The target was a RelE/ParE family toxin from a type II toxin-antitoxin system of Campylobacterales. The site was a largely helical surface bordered by strand and loop residues.

Target sequence: MVWNVEFVNEKAKSEFVELPQELLARGTRIIELLERKGNAVGEPHTKNIGDGLFEIRIKASNRIARSIYCYEVNKRIIVLLTFIKKSNKIPKNMLDLAKIKGF

Starting antibody Fv: VH: QVQLQQSGPRLVRPSQTLSLTCAISGDSVSNEAYGQSWIRQSPSRGLEWLGRTFADDSEFNKYAVSVESRITVNPDTSRNQFTLQLNSVTPEDTALYYCARVDLPGDTRDLFEYWGQGTLVTVSS VL: QSALTQPASVSGSPGQSITISCTGTSSDIGGSDDIHWYQQHPDKAPKVLLYEVSKRPSGVSSRFSGSKSGNTASLTISGLQAEDQADYHCQSRTSYSPKVFGGGTKLTVL

Predicted structure:
């Protein structure tokens, strides 16, 4: 069963593909897992963060990144934004931006 | 500059295990940006992908359906190499075997950027 | 046979242009930009010629170009030269395997 992972717009795609190489490669592995398993993927790779939003947890070397995504009809997964994490919490401005961009 | 150097026997008997080694120079086998792959080539089947593995996390390993019950790829970080083991070989496993390094970053998926020199393996009595 | 179809052989004279096709399904070719081409000279390992349909790595001549239309990807070699005589392999991503290769095309320079 195949899920489609999409980016909401070109900015969301650019944020992801411009990650440092190690983080990008790790994020790409998790996207492949989502393409195969969809909502059956969970920790440690993804987490439900509430309000219909989910996160991809990207850790490589000594850096951490997050991609925020939501589910759509017809087995679509929409990546809304990606950022390199400075703390353990999602900054409020990033969470607000994710709600505005999609869901 | 990354280079891949292969080694291993050229003749294997039916029902035995085919074992090949790929040594990496110029970078670590554990570099998280890359994966390792084995590809074989024969006149009747052309290029045939066998699997892609990651030295740092085996959860993301994938093997071709045709060999998944018989194949193991093992990293050896101390020697900066990875090995192919293909169990219970038959003459149909006779092929030129390549190791390769796979690039996955961004929109470029499963690009085989670096290849070993190839090892012709014959399976016969 | 493989899920990707290439002609078994093509030929051309020096200076001509030739095109090698690679045909698959919409999931293999039509809906995917992960389409790569490899050049393989006799007794050598394959090397990347084009990636993501049409992108050239550093050191690959602009005589090599790639395109995609519908479910067919195409490699075009312009200004054919003797050293272009080689095998050419296309690759795509599929639901069966992320590494489906075409059957390969032997190019002969006459």
């Amino acid at each position: 069963m195949v899920w489609n992972v999409e980016f909401v717009n070109e900015k969301a795609k650019s944020e992801f593909v411009e990650l440092p190489q190690e983080l990008l490669a790790r994020g790409t592995r998790i996207i492949e897992l989502l393409e195969r398993k969809g909502n059956a993927v969970g920790e440690p790779h993804t987490k439900n963060i509430g309000d219909g939003l989910f996160e991809i947890r990207i850790k490589a070397s000594n850096r951490i990144a997050r991609s925020i995504y939501c589910y759509e009809v017809n087995k679509r997964i929409i990546v809304l934004l990606t950022f390199i994490k400075k703390s353990n919490k999602i900054p409020k401005n990033m969470l607000d931006l994710a709600k505005i961009k999609g869901f | 500059q990354v280079q891949l150097q292969q080694s291993g026997p050229r003749l294997v008997r039916p029902s035995q295990t085919l074992s090949l080694t790929c040594a990496i120079s110029g970078d670590s086998v554990s570099n998280e940006a890359y994966g390792q792959s084995w590809i074989r080539q024969s006149p009747s089947r052309g290029l045939e992908w066998l699997g892609r593995t990651f030295a740092d996390d085996s959860e993301f390993n994938k093997y071709a359906v045709s060999v998944e019950s018989r194949i193991t790829v093992n990293p050896d970080t101390s020697r900066n190499q990875f090995t192919l083991q293909l169990n219970s070989v038959t003459p149909e496993d006779t092929a030129l075997y390549y190791c390769a390094r796979v690039d996955l970053p961004g929109d470029t998926r499963d690009l085989f950027e670096y290849w070993g020199q190839g090892t012709l393996v014959t399976v016969s009595s | 046979q493989s899920a990707l179809t290439q002609p078994a052989s093509v030929s051309g004279s020096p200076g001509q242009s030739i095109t090698i096709s690679c045909t698959g399904t919409s999931s293999d070719i039509g809906g995917s930009d992960d389409i790569h081409w490899y050049q393989q000279h006799p007794d050598k390992a394959p090397k990347v010629l084009l990636y993501e349909v049409s992108k050239r790595p550093s050191g690959v001549s602009s005589r090599f170009s790639g395109s995609k239309s519908g479910n067919t990807a195409s490699l075009t070699i312009s200004g054919l030269q003797a050293e272009d005589q080689a095998d050419y392999h296309c690759q795509s991503r599929t639901s069966y395997s992320p590494k489906v290769f075409g059957g390969g095309t032997k190019l002969t320079v006459l």

Antibody residues are marked HC (heavy chain) or LC (light chain) and numbered sequentially along each chain; all others belong to the toxin. All structures and outcomes came from computation, not experiment. Each round modified the best design so far, called the reference.

Round 1 tested HC Y34E in CDR-H1. The starting design had no reliable pose, so the tyrosine's contacts were unknown. After the swap, the antibody was predicted to bind more loosely. Its placement remained uncertain, leaving no structural explanation.

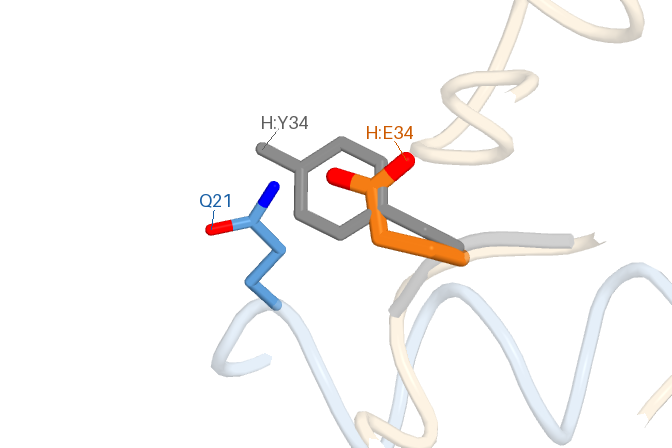
HC Y34E near toxin Gln21, with the old side chain gray, the new one orange and the target blue. Each close-up shows one of several predicted models, with close polar atoms joined by dashes; some don't hold up in repeat predictions, and the text doesn't count them.

Round 2 made HC E32A in the same loop, removing an acid whose partners were also unknown. The variant performed worse than the reference in the prediction. Again no dependable pose emerged, and the starting design stayed.

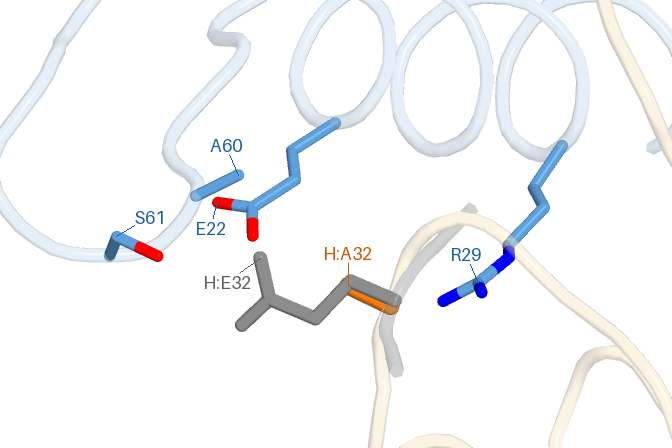
HC E32A with toxin Glu22, Arg29, Ala60 and Ser61.

Round 3 introduced HC L104Y in CDR-H3, where the leucine had no assignable contacts. The swap strengthened predicted binding and was carried forward. The antibody could now be placed, although the tyrosine only grazed Leu24 and Thr28. Its larger ring may have fitted the helical surface better.

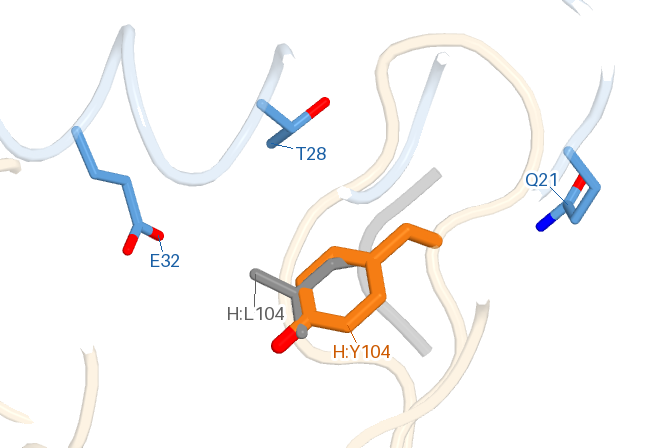
HC L104Y with toxin Gln21, Thr28 and Glu32.

Round 4 applied HC F54N to a CDR-H2 phenylalanine that lay against Arg29. Predicted binding moved downward. Asparagine still touched Arg29, and contacts appeared elsewhere with Glu22 and Arg26, but a small amide probably offered the arginine less surface than an aromatic ring.

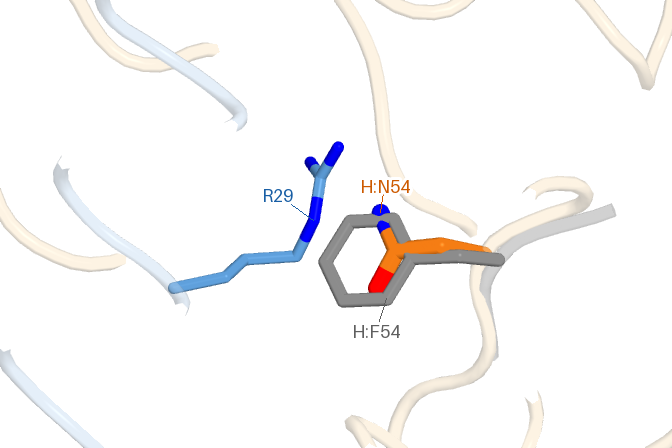
HC F54N beside toxin Arg29.

Round 5 tested HC D107G in CDR-H3, where the aspartate formed a salt bridge with Lys13 and rested on Val17. The variant was modelled as a better binder and became the reference. Glycine only brushed Leu24 and Thr28, while HC Lys62 no longer sat near the like-charged Arg36. Greater backbone freedom or reduced repulsion may have outweighed the lost bridge.

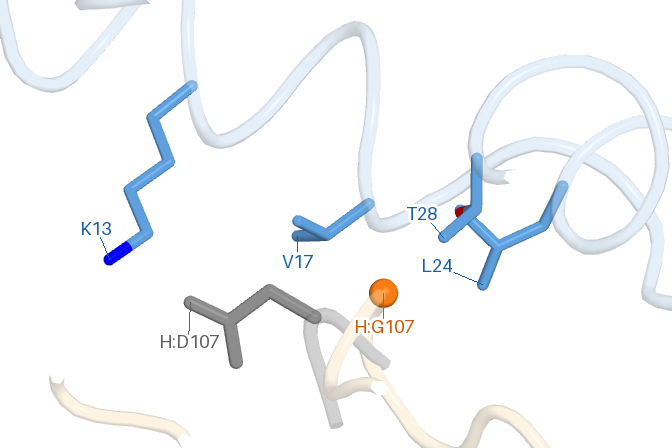
HC D107G with toxin Lys13, Val17, Leu24 and Thr28.

Round 6 restored leucine through HC Y104L, replacing a tyrosine that by now packed against Ala25 and Thr28. The model expected binding to fall, so tyrosine stayed. Leucine reached only Ala25, although LC Arg93 gained a salt bridge with toxin Glu32. The ring again appeared to suit this helix better.

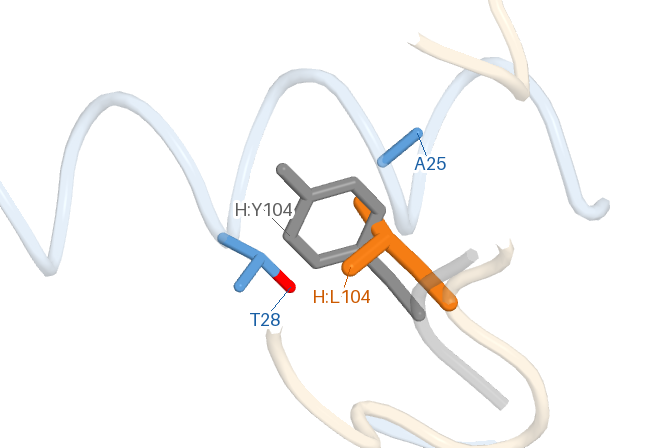
HC Y104L with toxin Ala25 and Thr28.

Round 7 made HC E32V. The glutamate touched Ala60 and hydrogen-bonded to Ser61 and, through its backbone, to Arg29. The antibody was predicted to bind about as before, and the swap was not kept. Valine preserved the backbone bond and met Glu22, perhaps offsetting its lost contacts and that of HC Tyr104 with Thr28.

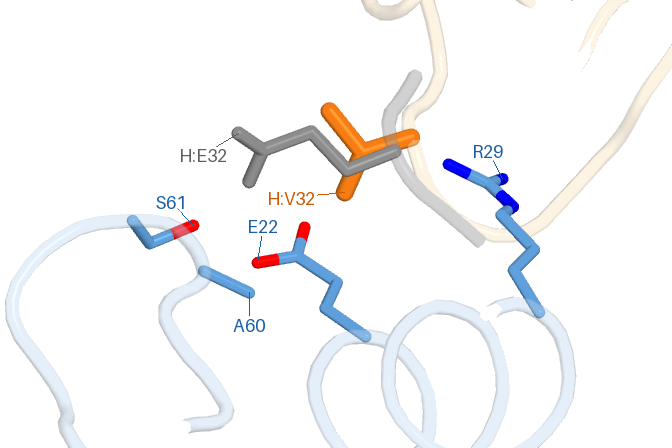
HC E32V with toxin Glu22, Arg29, Ala60 and Ser61.

Round 8 combined HC E32A with HC A33N, changing that same glutamate and an alanine resting on Gln21. Predicted performance was on par with the reference, which stayed. The backbone bond to Arg29 survived, and the asparagine touched Glu22. A new salt bridge from HC Glu59 to Lys37 may have balanced bonds lost to Gln21 and Arg26.

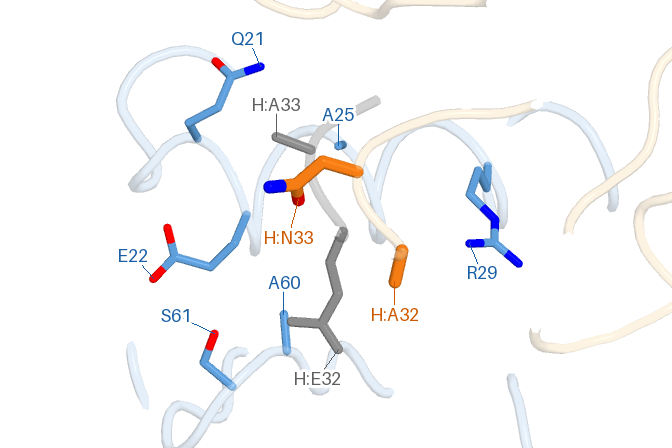
HC E32A and A33N with toxin Gln21, Glu22, Arg29 and Ser61.

Round 9 paired HC E59R with LC R93H. The CDR-H2 glutamate packed against and hydrogen-bonded to His45, while the CDR-L3 arginine formed a salt bridge with Glu35. Together the swaps made predicted binding far weaker. The new arginine scarcely reached Pro44 and His45, and the histidine hydrogen-bonded to toxin Glu32. A positive charge near Arg36 and Lys37 may have been unfavorable, but neither swap was tested alone.

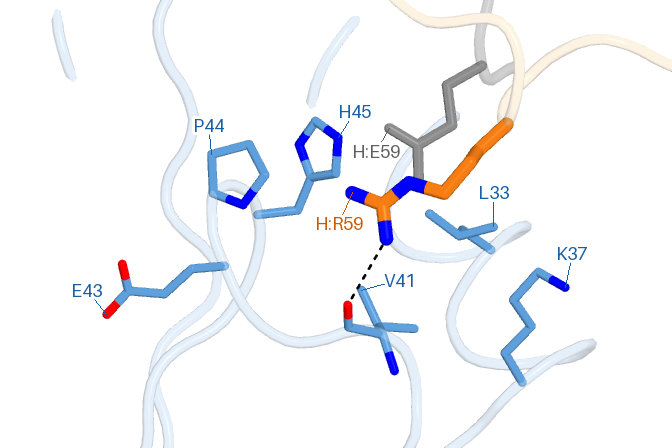
HC E59R with toxin Leu33, Lys37, Pro44 and His45.

Round 10 applied HC Y34P to a tyrosine that now hydrogen-bonded to Gln21. Predicted binding dropped sharply, and the antibody could no longer be placed reliably. Besides removing the hydroxyl, proline may have distorted CDR-H1.

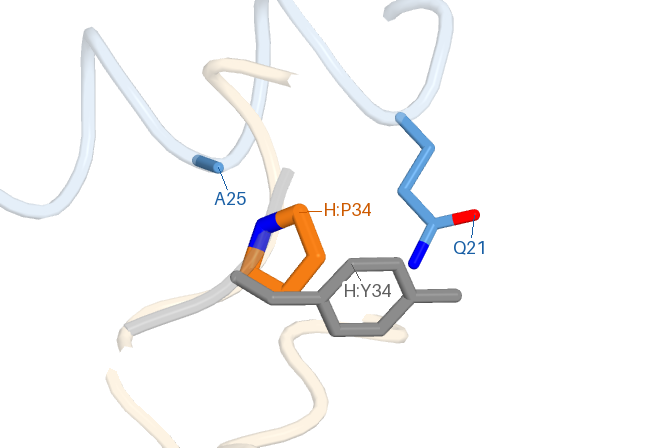
HC Y34P with toxin Gln21 and Ala25.

Round 11 tested LC S95M at a CDR-L3 serine with no consistent toxin contact. The variant was modelled as about as good a binder as the reference and was not kept. Methionine lay against toxin Glu32 and Arg36, while HC Tyr104 lost Thr28. A hydrophobic side chain probably gained little among charged partners.

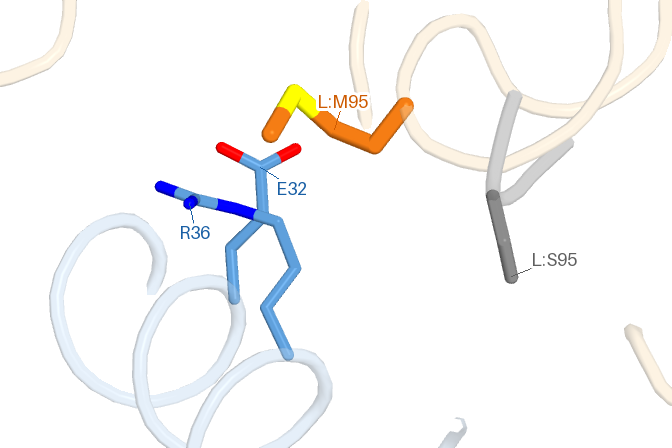
LC S95M near toxin Glu32 and Arg36, with the old binder laid onto the new pose.

Round 12 joined HC F54L and LC R93S, replacing the ring on Arg29 and the arginine paired with Glu35. The model expected binding to fall steeply. No trustworthy pose remained, so the loss could not be traced to particular contacts or assigned to either swap.

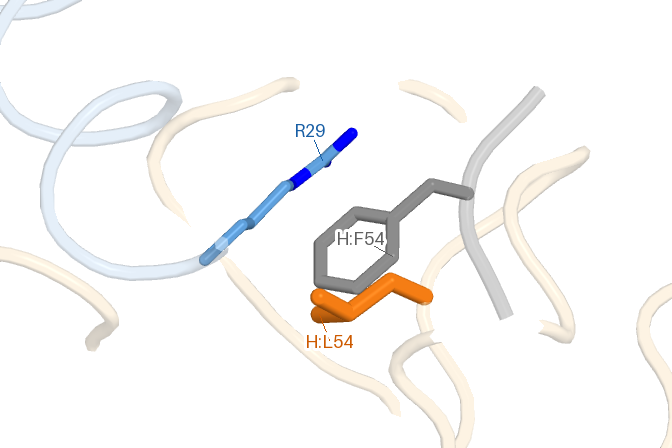
HC F54L beside toxin Arg29.

Round 13 combined HC A33S and HC R52H. The alanine touched Gln21, and the CDR-H2 arginine formed a salt bridge with toxin Glu32 while sitting near Arg36. The antibody was predicted to bind much as before, and the reference stood. Serine still met Gln21, whereas histidine made no lasting contact. Removing an attraction and a repulsion together may have roughly cancelled out, though several other contacts also changed.

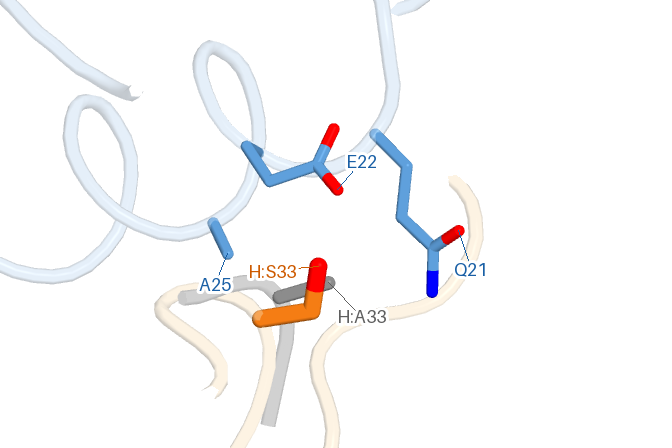
HC A33S with toxin Gln21, Glu22 and Ala25.

Round 14 made HC F60H in CDR-H2, where phenylalanine nestled among Arg26, Arg29, Ile30, Leu33 and His45. The variant was computed to perform worse than the reference. Of those partners, histidine retained only Arg29. The smaller, more polar ring seemed poorly matched to the hydrophobic patch at Ile30 and Leu33.

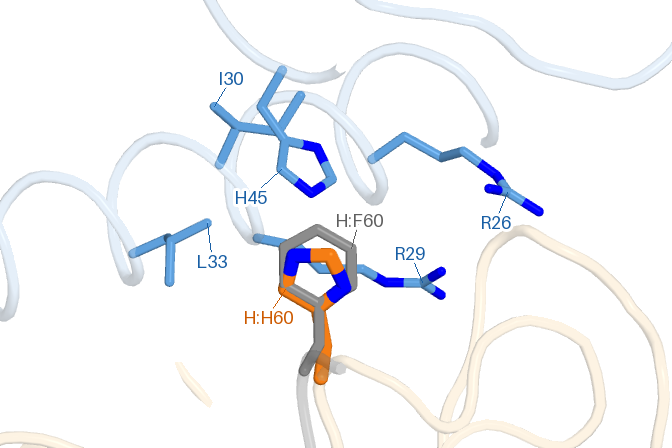
HC F60H with toxin Arg26, Arg29, Ile30, Leu33 and His45.

Round 15 applied HC G106Y to a CDR-H3 glycine that skimmed Val17 and Leu24. The swap weakened predicted binding. Tyrosine did pack against Val17, so the cost may have come from loop strain or from the return of HC Lys62 toward Arg36.

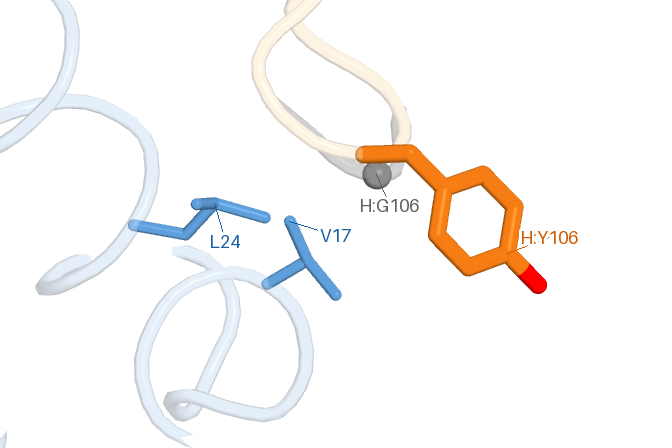
HC G106Y with toxin Val17 and Leu24.

Round 16 paired HC G106A, at the same glycine, with LC R93Y, at the arginine bridging to Glu35. Predicted binding stayed roughly level, and neither swap was adopted. Alanine kept glycine's light contacts, probably because it was small. The tyrosine packed against and hydrogen-bonded to toxin Glu32, possibly compensating for the salt bridge.

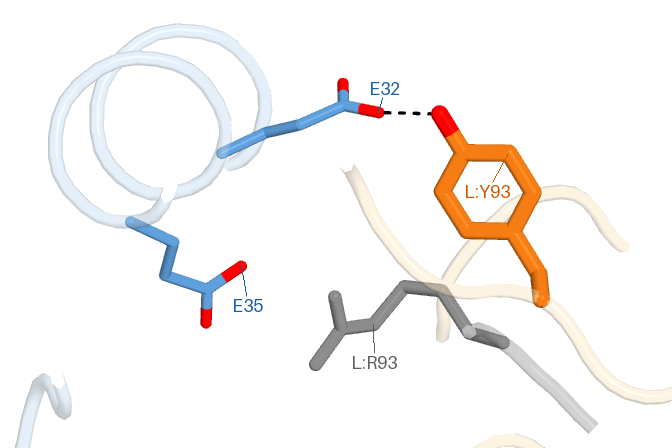
LC R93Y with toxin Glu32 and Glu35.

Round 17 combined HC Q36W in CDR-H1 with LC S32Y in CDR-L1, neither position being in steady contact with the toxin. The variant was a better predicted binder and became the reference. The new rings made no steady contact either. However, HC Asp57 traded its Arg26 salt bridge for a hydrogen bond to His45, and HC Glu59 shifted its packing from His45 to Leu33 and gained a backbone bond to Arg36. One or both swaps may have acted indirectly by supporting the loops.

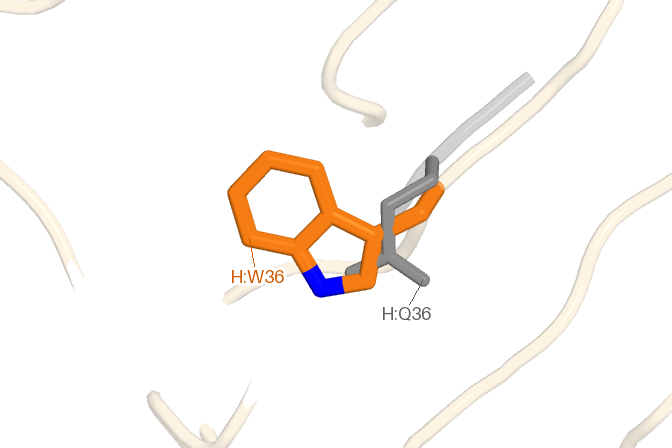
HC Q36W, with no toxin residue close enough to be drawn.

Round 18 joined HC F54Q and HC R109T. The phenylalanine lay on Arg29, and the CDR-H3 arginine touched Thr28 and formed a salt bridge with Glu35. The model expected binding to fall. Glutamine touched and hydrogen-bonded to Arg29, but threonine found no steady partner. The pose shifted, costing HC Asp56 its salt bridges with Arg26 and Arg29, and HC Glu32 its backbone bond. These losses plausibly explained the decline, without separating the swaps.

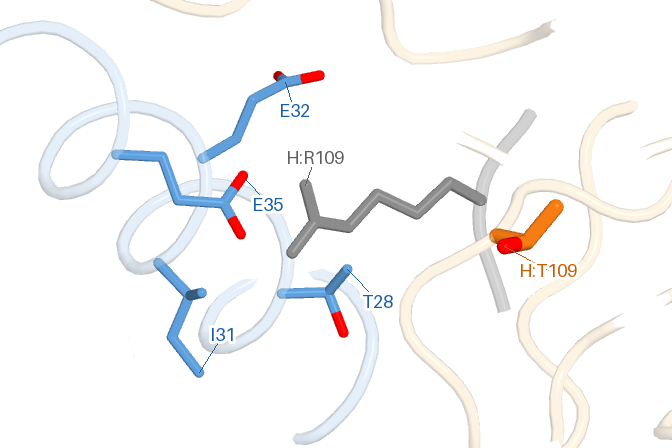
HC R109T with toxin Thr28, Ile31, Glu32 and Glu35.

The best design was that of round 17, carrying HC Q36W, HC L104Y, HC D107G and LC S32Y. It was predicted to bind far better than the start, with a confidently modelled interface.

Final sequence: VH: QVQLQQSGPRLVRPSQTLSLTCAISGDSVSNEAYGWSWIRQSPSRGLEWLGRTFADDSEFNKYAVSVESRITVNPDTSRNQFTLQLNSVTPEDTALYYCARVDYPGGTRDLFEYWGQGTLVTVSS VL: QSALTQPASVSGSPGQSITISCTGTSSDIGGYDDIHWYQQHPDKAPKVLLYEVSKRPSGVSSRFSGSKSGNTASLTISGLQAEDQADYHCQSRTSYSPKVFGGGTKLTVL

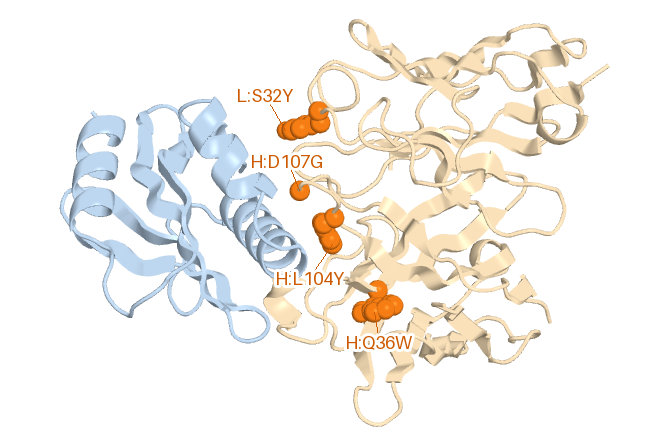
The final complex, with the toxin pale blue, the antibody pale orange and side chains that differ from the start as orange spheres.

Overall, the predictions favored heavy-chain aromatics against the toxin's helical face: HC Phe54 on Arg29, HC Phe60 at Ile30 and Leu33, and HC Tyr104 over Ala25 and Thr28. Complementary charges surrounded them, with HC Asp56 facing Arg26 and Arg29, HC Glu59 facing Lys37, and HC Arg109 facing Glu35. The predictions also favored HC Tyr34 near Gln21, glycine over aspartate at HC 107, a small residue at HC 106, and HC Trp36 with LC Tyr32 as a pair. HC 33, HC 52 and LC 95 tolerated the swaps tried, while results at HC 32 and LC 93 varied with the replacement and its context. The changes to avoid were polar replacements of HC Phe54 or HC Phe60, glutamate or proline at HC 34, bulk at HC 106 and, on paired evidence only, charge reversal at HC 59 or loss of HC Arg109.